# Fitting an antibody to a DUF4367 protein, mutation by mutation

A protein surface that mixes oily and charged side chains poses an awkward chemical problem. A binder gains by covering the oily groups, but in doing so it strips water from their polar neighbours, which then need new partners. Our target, a DUF4367 domain-containing protein from an unclassified Coetzeevirus, spreads such a mixture across strands, loops and a stretch of helix.

The target sequence, which may be one domain of the protein: MKFEESNKKVTTMLGLYGVSYEMQSADGAMKSYWLNDSSYIIVYADGHISVTAMGDFDQALMFNLITIAKEANKC

The starting antibody Fv: VH: QVQLQQSGAELVRPGASVTLSCKASGYTFTRYNSHWVKQTPVHGLEWIGTIYFLFGTIAYNQKFKGKAILTAGKSSSTAYMELRSLTSEDSAVYYCTGGRGFPRYWGQGTLVTVSA VL: DVVMTQTPLSLPVSLGDQASISCRSSQSLLEDDGSVSLHWYLQKPGQSPNLLIYKVSNRASGVPDRFSGSGSGTDFTLKISRVEAEDLGVYFCSQDLDDRTTFGGGTKLEIK

Folding the sequences together gives this model.
Amino acid sequence: MKFEESNKKVTTMLGLYGVSYEMQSADGAMKSYWLNDSSYIIVYADGHISVTAMGDFDQALMFNLITIAKEANKC
Amino acid sequence: QVQLQQSGAELVRPGASVTLSCKASGYTFTRYNSHWVKQTPVHGLEWIGTIYFLFGTIAYNQKFKGKAILTAGKSSSTAYMELRSLTSEDSAVYYCTGGRGFPRYWGQGTLVTVSA
Amino acid sequence: DVVMTQTPLSLPVSLGDQASISCRSSQSLLEDDGSVSLHWYLQKPGQSPNLLIYKVSNRASGVPDRFSGSGSGTDFTLKISRVEAEDLGVYFCSQDLDDRTTFGGGTKLEIK
């Protein structure tokens, strides 16, 4: 999955569940979406997605985010 | 409660270097970006550079590349900025700031005066 | 670089007045995620800047609801519905599109 598509899938899913986040960019090359201090999603320049989640979140949201990440990370 | 505590005022001679420090508390230092900002009456507020702890990279405003060097002690939650080859143009108030992207939390500022 | 232009430079008011400060960017501040990278700071006399409004219209923690932000594209406005003495100081707008932060020149809110 390409960088732009990966970012769009992440933001669309967070928007669907009404989840607030802070977006952080690193010199325009990578993006992270912070749900709280311990839970965030990283989209890497190659379109790979990492999900780090701690604490209580909607289970359907987490399942969908993990599914998006698995799809993005296929070789 | 978030606090960014900056080092005290500096009176320095032209050609010298100075290192400013900024100790963060009340948030997880390495989970936020560390920014530095210069304030002068002539130029207003100018972004100097950013440390991106999550990614391990540093970005500089091209105007300050070679002038400012940003470092940090992660275990001490302290950001540092070295200003090299000081001239009167470097006399300013310097702020450290913290935030995910934009400056959210600001230190109290450090006055640097470069005087012959 | 994105140029941020604030008007007016100085805004004299009486306490209780409504105040309005304009900020214009040299290009759109729209991010890829649909957010807009426009923020407002207040620097009170003798203090550092403090975050007031982020992403156009979101009040920072502890900011009274008499402060509101609006705008889109390249034109943004900060409004204070009833000016109080603690609101006096210099207001800055800023942007951080593509991680290259720039600031407006400031607007001094002062008593007539």

Every structure here is computed, and every effect on binding comes from a prediction model's assessment of the interface, with nothing measured.

The prefixes H: and L: mark the antibody's heavy and light chains, and residues without a prefix belong to the target. Numbering runs sequentially along each chain and follows no antibody scheme. Each mutant is compared with the parent sequence, meaning the best design so far.

## H:p.Leu54Asn and H:p.Arg100Leu

Q: The starting antibody has no reliable placement on the target, so its contacts are unknown. What happens if H:Leu54 in CDR-H2 turns polar while H:Arg100 in CDR-H3 turns hydrophobic?

A: The mutant ranks lower, and the parent sequence stays. It has no dependable pose either, so there are no contacts to explain the drop.

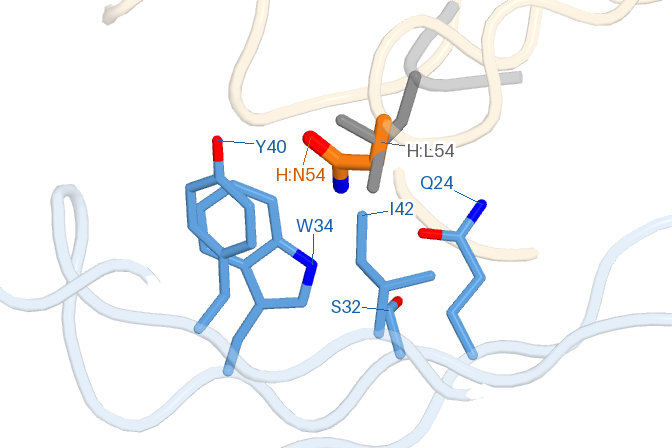
H:p.Leu54Asn, with the old side chain in gray, the new one in orange, and target residues including Trp34, Tyr40 and Ile42 in blue. Each close-up shows one of several predicted models, with close polar atoms joined by dashes; the text counts only contacts that most of the models share.

## H:p.Tyr52Pro and L:p.Asp33Ile

Q: What about replacing a CDR-H2 tyrosine with rigid proline, and a CDR-L1 aspartate with oily isoleucine?

A: This pair ranks lower too. The antibody's placement remains uncertain, and neither mutation can be singled out.

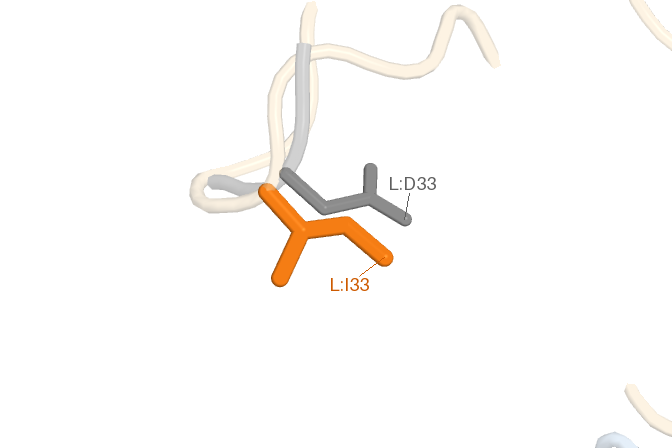
L:p.Asp33Ile, with the old binder laid onto the new pose and no target residue close enough to draw.

## L:p.Asp33Leu

Q: How does the antibody fare when the only change is from acidic L:Asp33 to leucine?

A: It ranks lower, still without a settled pose. Making this position hydrophobic does not appear to help the starting sequence.

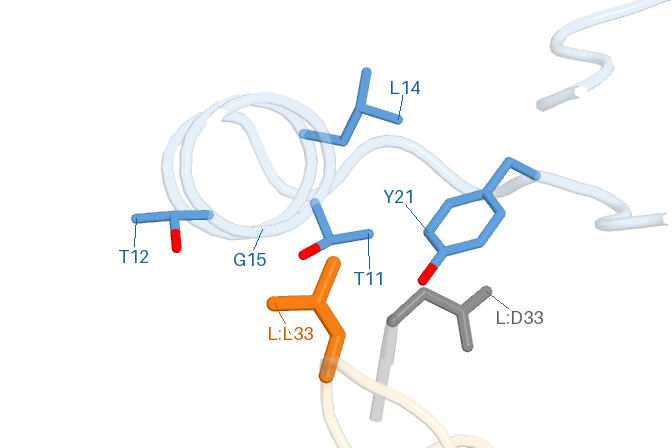
L:p.Asp33Leu near target Thr11, Leu14 and Tyr21, with the old binder laid onto the new pose.

## H:p.Tyr32Phe and H:p.Gly101Asp

Q: Here H:Tyr32 in CDR-H1 loses its hydroxyl, and flexible H:Gly101 in CDR-H3 gains an acidic side chain. Where does that leave the design?

A: It ranks below the parent sequence. With neither antibody placed reliably, the cause stays open.

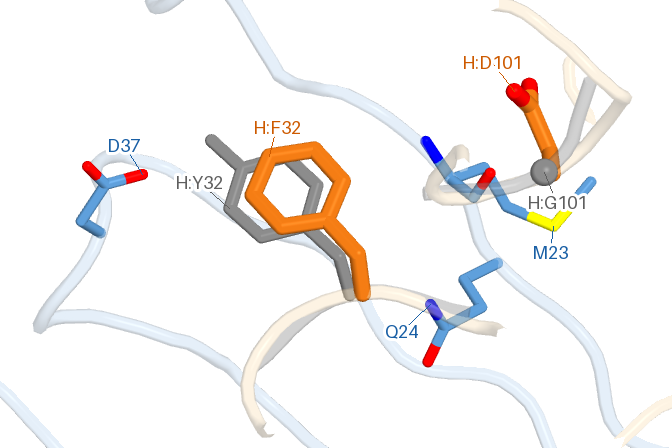
H:p.Gly101Asp and H:p.Tyr32Phe with target Met23, Gln24 and Asp37.

## H:p.Leu54Phe, L:p.Asp32Pro and L:p.Ser35Thr

Q: Still working from the unplaced starting antibody, what if H:Leu54 becomes aromatic while CDR-L1 takes a proline and a threonine?

A: The mutant ranks higher and becomes the parent sequence. There is now a pose to read. H:Phe54 rests against target Trp34, Tyr40 and Ile42, L:Pro32 lies against Phe3 and Lys31, and L:Thr35 just grazes Met23.

A flat, nonpolar ring is a plausible match for that aromatic and aliphatic patch on the strands, and proline may steady CDR-L1 by restricting its backbone. Because the mutations arrive together, the gain belongs to the set.

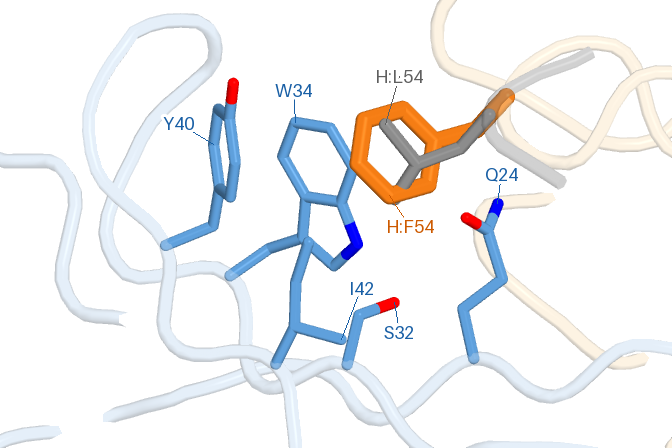
H:p.Leu54Phe with target Trp34, Tyr40 and Ile42.

## H:p.Asn33Asp

Q: H:Asn33 in CDR-H1 hydrogen-bonds to target Gln24. What does an acid of nearly the same shape do in its place?

A: It ranks lower and is dropped. The pose becomes uncertain again. Aspartate lacks asparagine's side-chain hydrogen-bond donor and costs more to take out of water, which may matter in these particular surroundings.

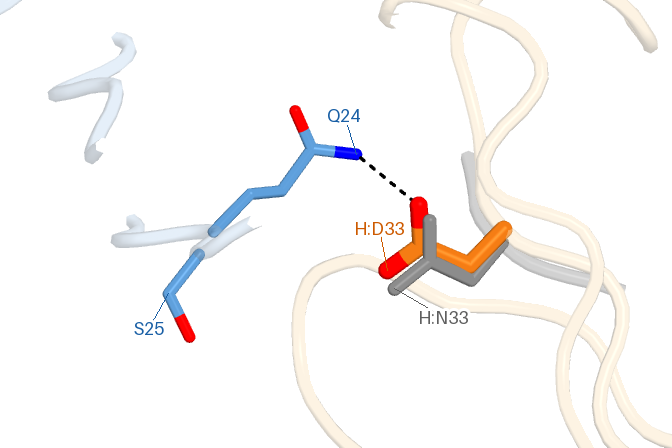
H:p.Asn33Asp beside target Gln24 and Ser25.

## H:p.Phe54His and L:p.Asp98Lys

Q: H:Phe54 covers Trp34, Tyr40 and Ile42, while L:Asp98 in CDR-L3 touches Gly28 and hydrogen-bonds to it backbone to backbone. What follows from a more polar ring at the first site and a reversed charge at the second?

A: The design ranks far lower and loses its defined pose. Histidine may suit the oily patch poorly, and lysine may disturb the fit of CDR-L3, but this mutant cannot separate the effects.

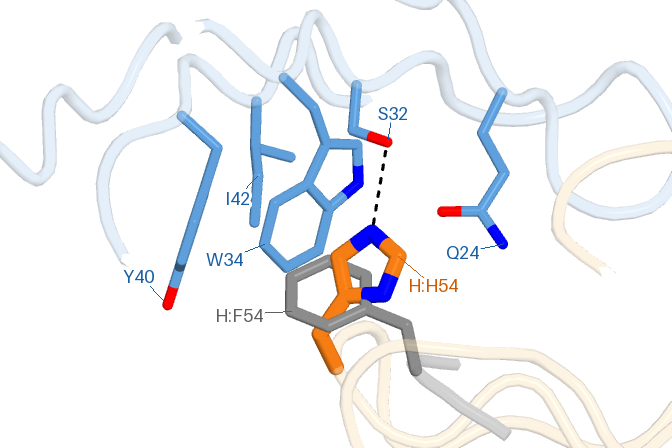
H:p.Phe54His with target Trp34, Tyr40 and Ile42.

## H:p.Phe54Leu and L:p.Asp33Gly

Q: L:Asp33 sits against target Thr11, Met23 and Tyr33. What if it loses its side chain while H:Phe54, on the Trp34 patch, reverts to leucine?

A: The result ranks far lower, with no trustworthy placement. Both mutations shrink residues that touch the target, and glycine may also loosen CDR-L1. Either could contribute.

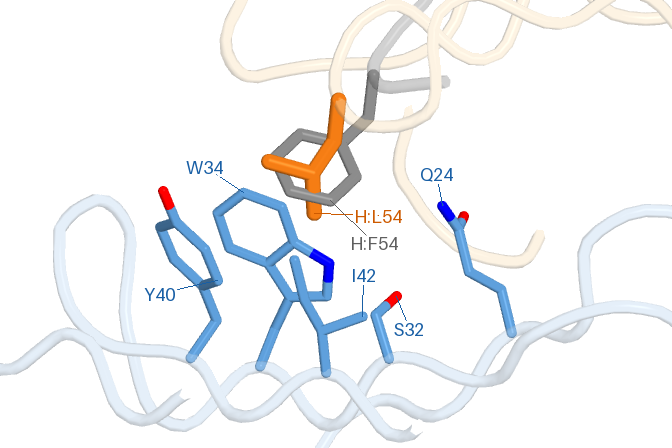
H:p.Phe54Leu with target Ser32, Trp34, Tyr40 and Ile42.

## L:p.Asp98Glu

Q: L:Asp98 meets the target loop at Gly28 through packing and a backbone hydrogen bond. Does one extra methylene matter if the charge is kept?

A: It does, and the mutant ranks lower. L:Glu98 only skims Ser25, Asp27 and Gly28, the backbone bond is gone, and L:Asp33 loses its contact with Met23. The longer side chain probably shifts how the light chain sits, showing how even a backbone bond can depend on side-chain shape.

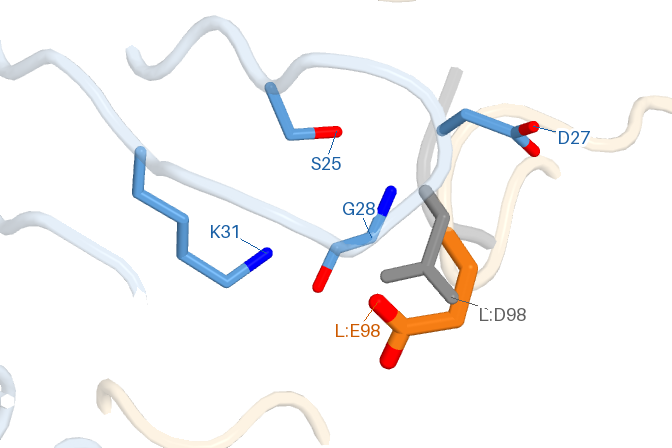
L:p.Asp98Glu near target Ser25, Asp27, Gly28 and Lys31.

## H:p.Asn33Asp and H:p.Tyr52Val

Q: H:Asn33 bonds to Gln24, and H:Tyr52 leans on Ala26. How does aspartate at the first position fare alongside a much smaller valine at the second?

A: Together they rank higher, and both enter the parent sequence. H:Asp33 keeps the bond to Gln24, while H:Val52 lightly brushes Gln24 and Ser25. Elsewhere, H:Tyr32 gains a hydrogen bond to Asp37, H:Phe54 reaches Ser32, and H:Phe55 reaches Lys31. In exchange, H:Thr28 loses its bond to Asp37, H:Arg100 its backbone bond to Gln24, and L:Glu31 its contact with Met23.

Since the aspartate alone ranks lower, the valine seems to make the difference, either by itself or in partnership. Removing the bulky tyrosine may let neighbouring residues settle more closely.

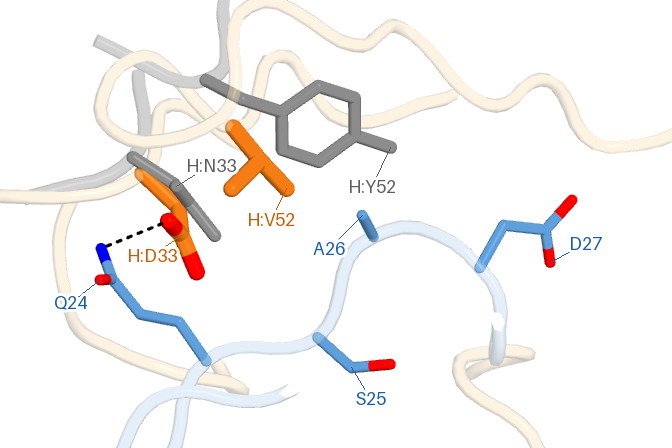
H:p.Tyr52Val and H:p.Asn33Asp with target Gln24, Ser25, Ala26 and Asp27.

## H:p.Asp33Asn and H:p.Phe54Leu

Q: H:Asp33 bonds to Gln24, and H:Phe54 spans Ser32, Trp34, Tyr40 and Ile42. What happens when both return to their starting identities?

A: The double reversion ranks lower. H:Asn33 bonds to and rests on Gln24, and H:Leu54 keeps the hydrophobic patch but misses Ser32. H:Arg31 loses hydrogen bonds to Gln24 and Asp37, and H:Phe55 comes off Gln24.

H:Arg100 and L:Glu31 recover their earlier contacts and L:Asp33 gains a bond to Tyr21, apparently without making up the loss. This fits a preference for H:Phe54, though it does not isolate one.

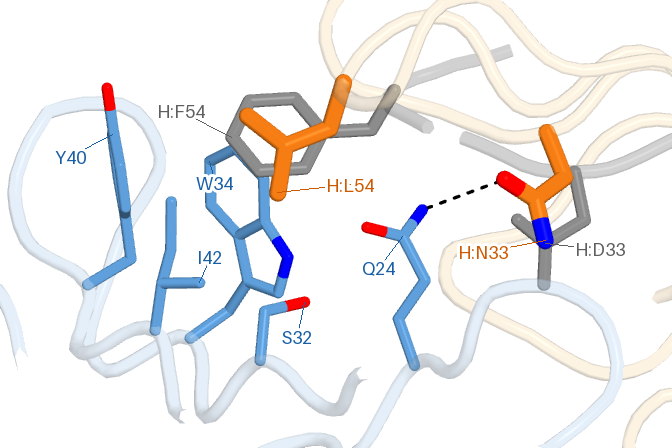
H:p.Phe54Leu and H:p.Asp33Asn with target Gln24, Ser32, Trp34, Tyr40 and Ile42.

## H:p.Phe54Ala and H:p.Arg100Asn

Q: H:Arg100 lies along Glu22, Gln24 and Trp34 and forms salt bridges with Glu22 and Asp37. What if it becomes asparagine while H:Phe54, also on Trp34, becomes alanine?

A: This mutant ranks far lower and can no longer be placed with confidence. Alanine presumably leaves the hydrophobic patch uncovered, and short, neutral asparagine cannot reproduce the salt bridges. How the loss divides between them is unknown.

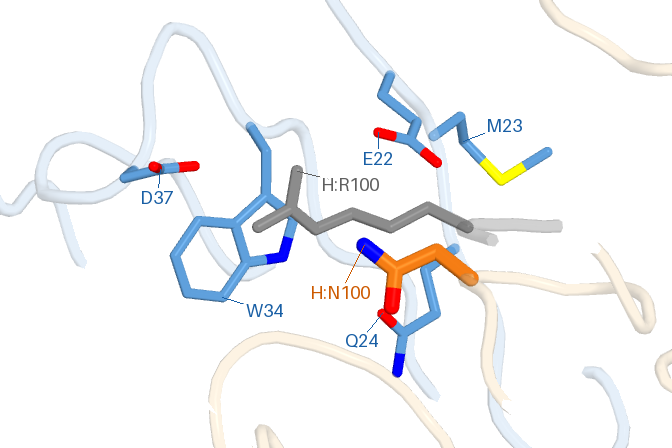
H:p.Arg100Asn with target Glu22, Gln24, Trp34 and Asp37.

## H:p.Arg31Ile

Q: H:Arg31 in CDR-H1 touches Trp34, bonds to the backbone of Asp37, and uses its own backbone to bond to Gln24. How does a branched hydrocarbon compare?

A: Isoleucine ranks higher and is carried forward. H:Ile31 retains the backbone bond to Gln24 and nestles against Trp34 and Asp37, giving up the hydrogen bond to the latter. As the only mutation, it earns the credit. A compact nonpolar group probably covers the tryptophan at less cost than a long, flexible, charged one.

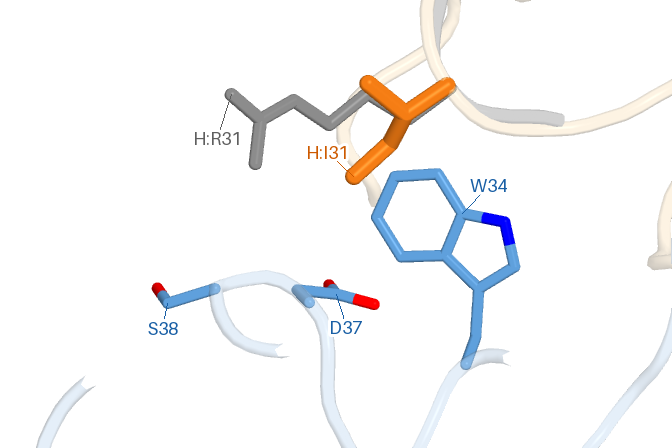
H:p.Arg31Ile beside target Trp34, Asp37 and Ser38.

## H:p.Tyr32Leu and L:p.Asp99Gly

Q: H:Tyr32 touches and hydrogen-bonds to Asp37. L:Asp99 in CDR-L3 bonds to Ser25 but sits near the like charge of Asp27. What do leucine and glycine do in their places?

A: The pair ranks far lower. H:Leu32 makes only glancing contact with Gln24, and L:Gly99 has no consistent partner. Any relief from charge repulsion seems to be outweighed by the lost hydrogen bonds and packing.

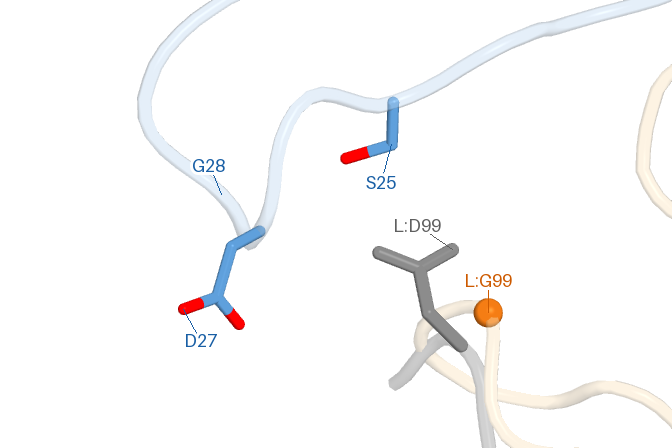
L:p.Asp99Gly near target Ser25, Asp27 and Gly28.

## H:p.Arg104His and L:p.Asp33Asn

Q: H:Arg104 in CDR-H3 forms a salt bridge with Glu22, and L:Asp33 rests on Thr11 in the target helix. What comes of exchanging both charges for largely neutral side chains?

A: The mutant ranks higher and takes over as the parent sequence. H:His104 hardly reaches Glu22, but L:Asn33 fits against Asn7 and Thr11, makes a backbone hydrogen bond to Thr11, and bonds to target Tyr33. The contacts point to the asparagine as the likelier source of the gain, since an amide offers hydrogen bonds without burying a charge, but it is not tested alone.

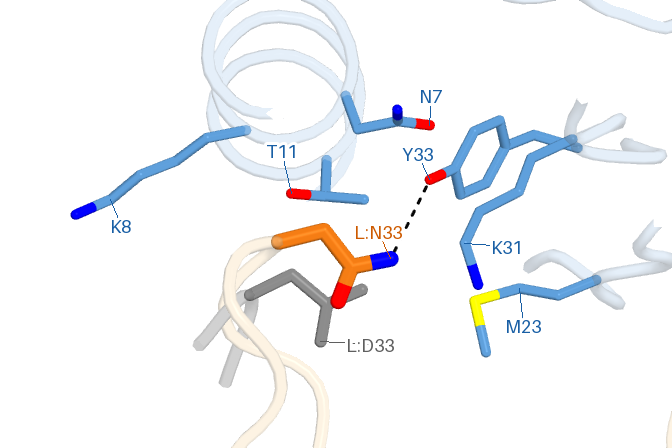
L:p.Asp33Asn with target Asn7, Thr11 and Tyr33.

## H:p.Asp33Ser and L:p.Thr35Leu

Q: H:Asp33 bonds to Gln24, and L:Thr35 now sits against Tyr21 and Met23. What if the first gets shorter and the second larger and oilier?

A: The antibody ranks far lower, and its pose becomes unreliable. Serine may fall short of Gln24, or leucine may crowd its neighbours, but no contacts are available to check either idea.

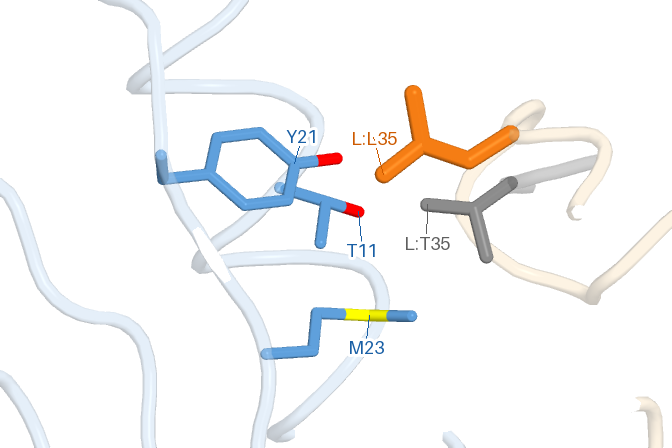
L:p.Thr35Leu near target Thr11, Tyr21 and Met23, with the mutant laid onto the parent sequence's pose.

## H:p.His104Arg and L:p.Glu31Asp

Q: H:His104 is at the edge of contact with Glu22, and L:Glu31 in CDR-L1 forms a salt bridge with Lys31. What is the effect of restoring the arginine and shortening the acid?

A: The ranking is essentially unchanged, so the parent sequence stays. H:Arg104 regains its salt bridge and L:Asp31 still pairs with Lys31, while L:Pro32 loses contact with Glu4. Unless opposing effects cancel, the restored bridge adds little, perhaps because H:Arg100 already pairs with Glu22.

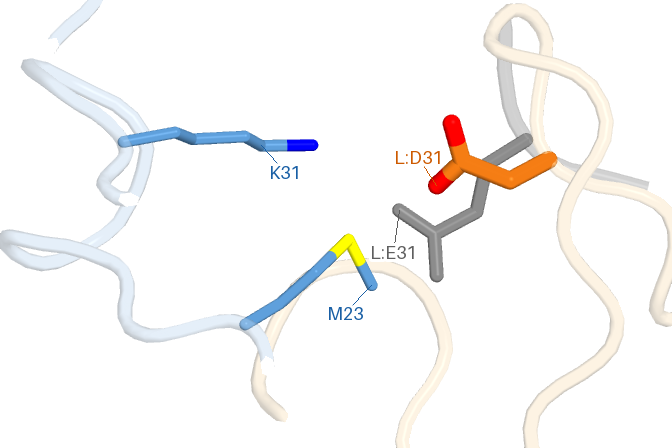
L:p.Glu31Asp with target Met23 and Lys31.

## H:p.Ile31Val and H:p.Tyr32Phe

Q: H:Ile31 touches Trp34 and Asp37 and has a backbone bond to Gln24, while H:Tyr32 touches and bonds to Asp37. What happens when the first loses a carbon and the second its hydroxyl?

A: Small as the changes are, the mutant ranks far lower and has no dependable pose. Phenylalanine cannot make tyrosine's side-chain hydrogen bond, and valine may cover Trp34 less well. Every mutant that replaces H:Tyr32 ranks lower, although each also carries another mutation.

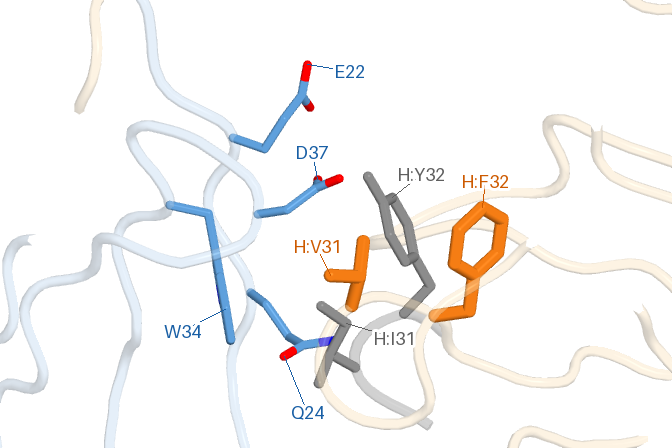
H:p.Ile31Val and H:p.Tyr32Phe with target Glu22, Gln24, Trp34 and Asp37.

## The resulting antibody

The best design overall is the one made by H:p.Arg104His and L:p.Asp33Asn. It also inherits H:p.Arg31Ile, H:p.Asn33Asp, H:p.Tyr52Val, H:p.Leu54Phe, L:p.Asp32Pro and L:p.Ser35Thr. It ranks far higher than the start, and its interface is predicted with confidence.

Its sequence: VH: QVQLQQSGAELVRPGASVTLSCKASGYTFTIYDSHWVKQTPVHGLEWIGTIVFFFGTIAYNQKFKGKAILTAGKSSSTAYMELRSLTSEDSAVYYCTGGRGFPHYWGQGTLVTVSA VL: DVVMTQTPLSLPVSLGDQASISCRSSQSLLEPNGTVSLHWYLQKPGQSPNLLIYKVSNRASGVPDRFSGSGSGTDFTLKISRVEAEDLGVYFCSQDLDDRTTFGGGTKLEIK

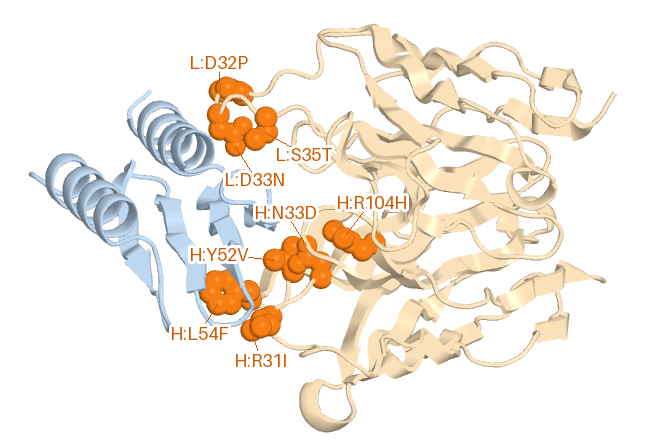
The whole final complex, with the target in pale blue, the binder in pale orange, and side chains that differ from the start as orange spheres.

## What this target wants from a binder

The predictions favor nonpolar cover for the strands around Trp34, Tyr40 and Ile42, supplied by aromatic H:Phe54 and H:Phe55 and branched H:Ile31. Nearby, they favor small H:Val52 in combination with H:Asp33, which bonds to Gln24. The target's acids get specific partners: H:Arg100 bridges Glu22 and Asp37, and H:Tyr32 bonds to Asp37. H:Gly101 adds a backbone bond with Met23.

On the light chain, the favored design presents neutral, polar L:Asn33 to the helix and Tyr33, flanked by L:Pro32 and compact L:Thr35. An acid at L:31 meets Lys31, and either length appears acceptable. Around the target's Asp27 loop, aspartate is preferred to glutamate at L:98, L:Asp99 bonds to Ser25, and L:Arg100 pairs with Asp27.

The predictions argue against a smaller or more polar residue at H:54, removing the charge at H:100 or the hydroxyl at H:32, and putting glycine at L:33 or L:99 or an oily side chain at L:33. Most of these warnings rest on paired mutations, so they are safest read as combinations to avoid and positions to change with care.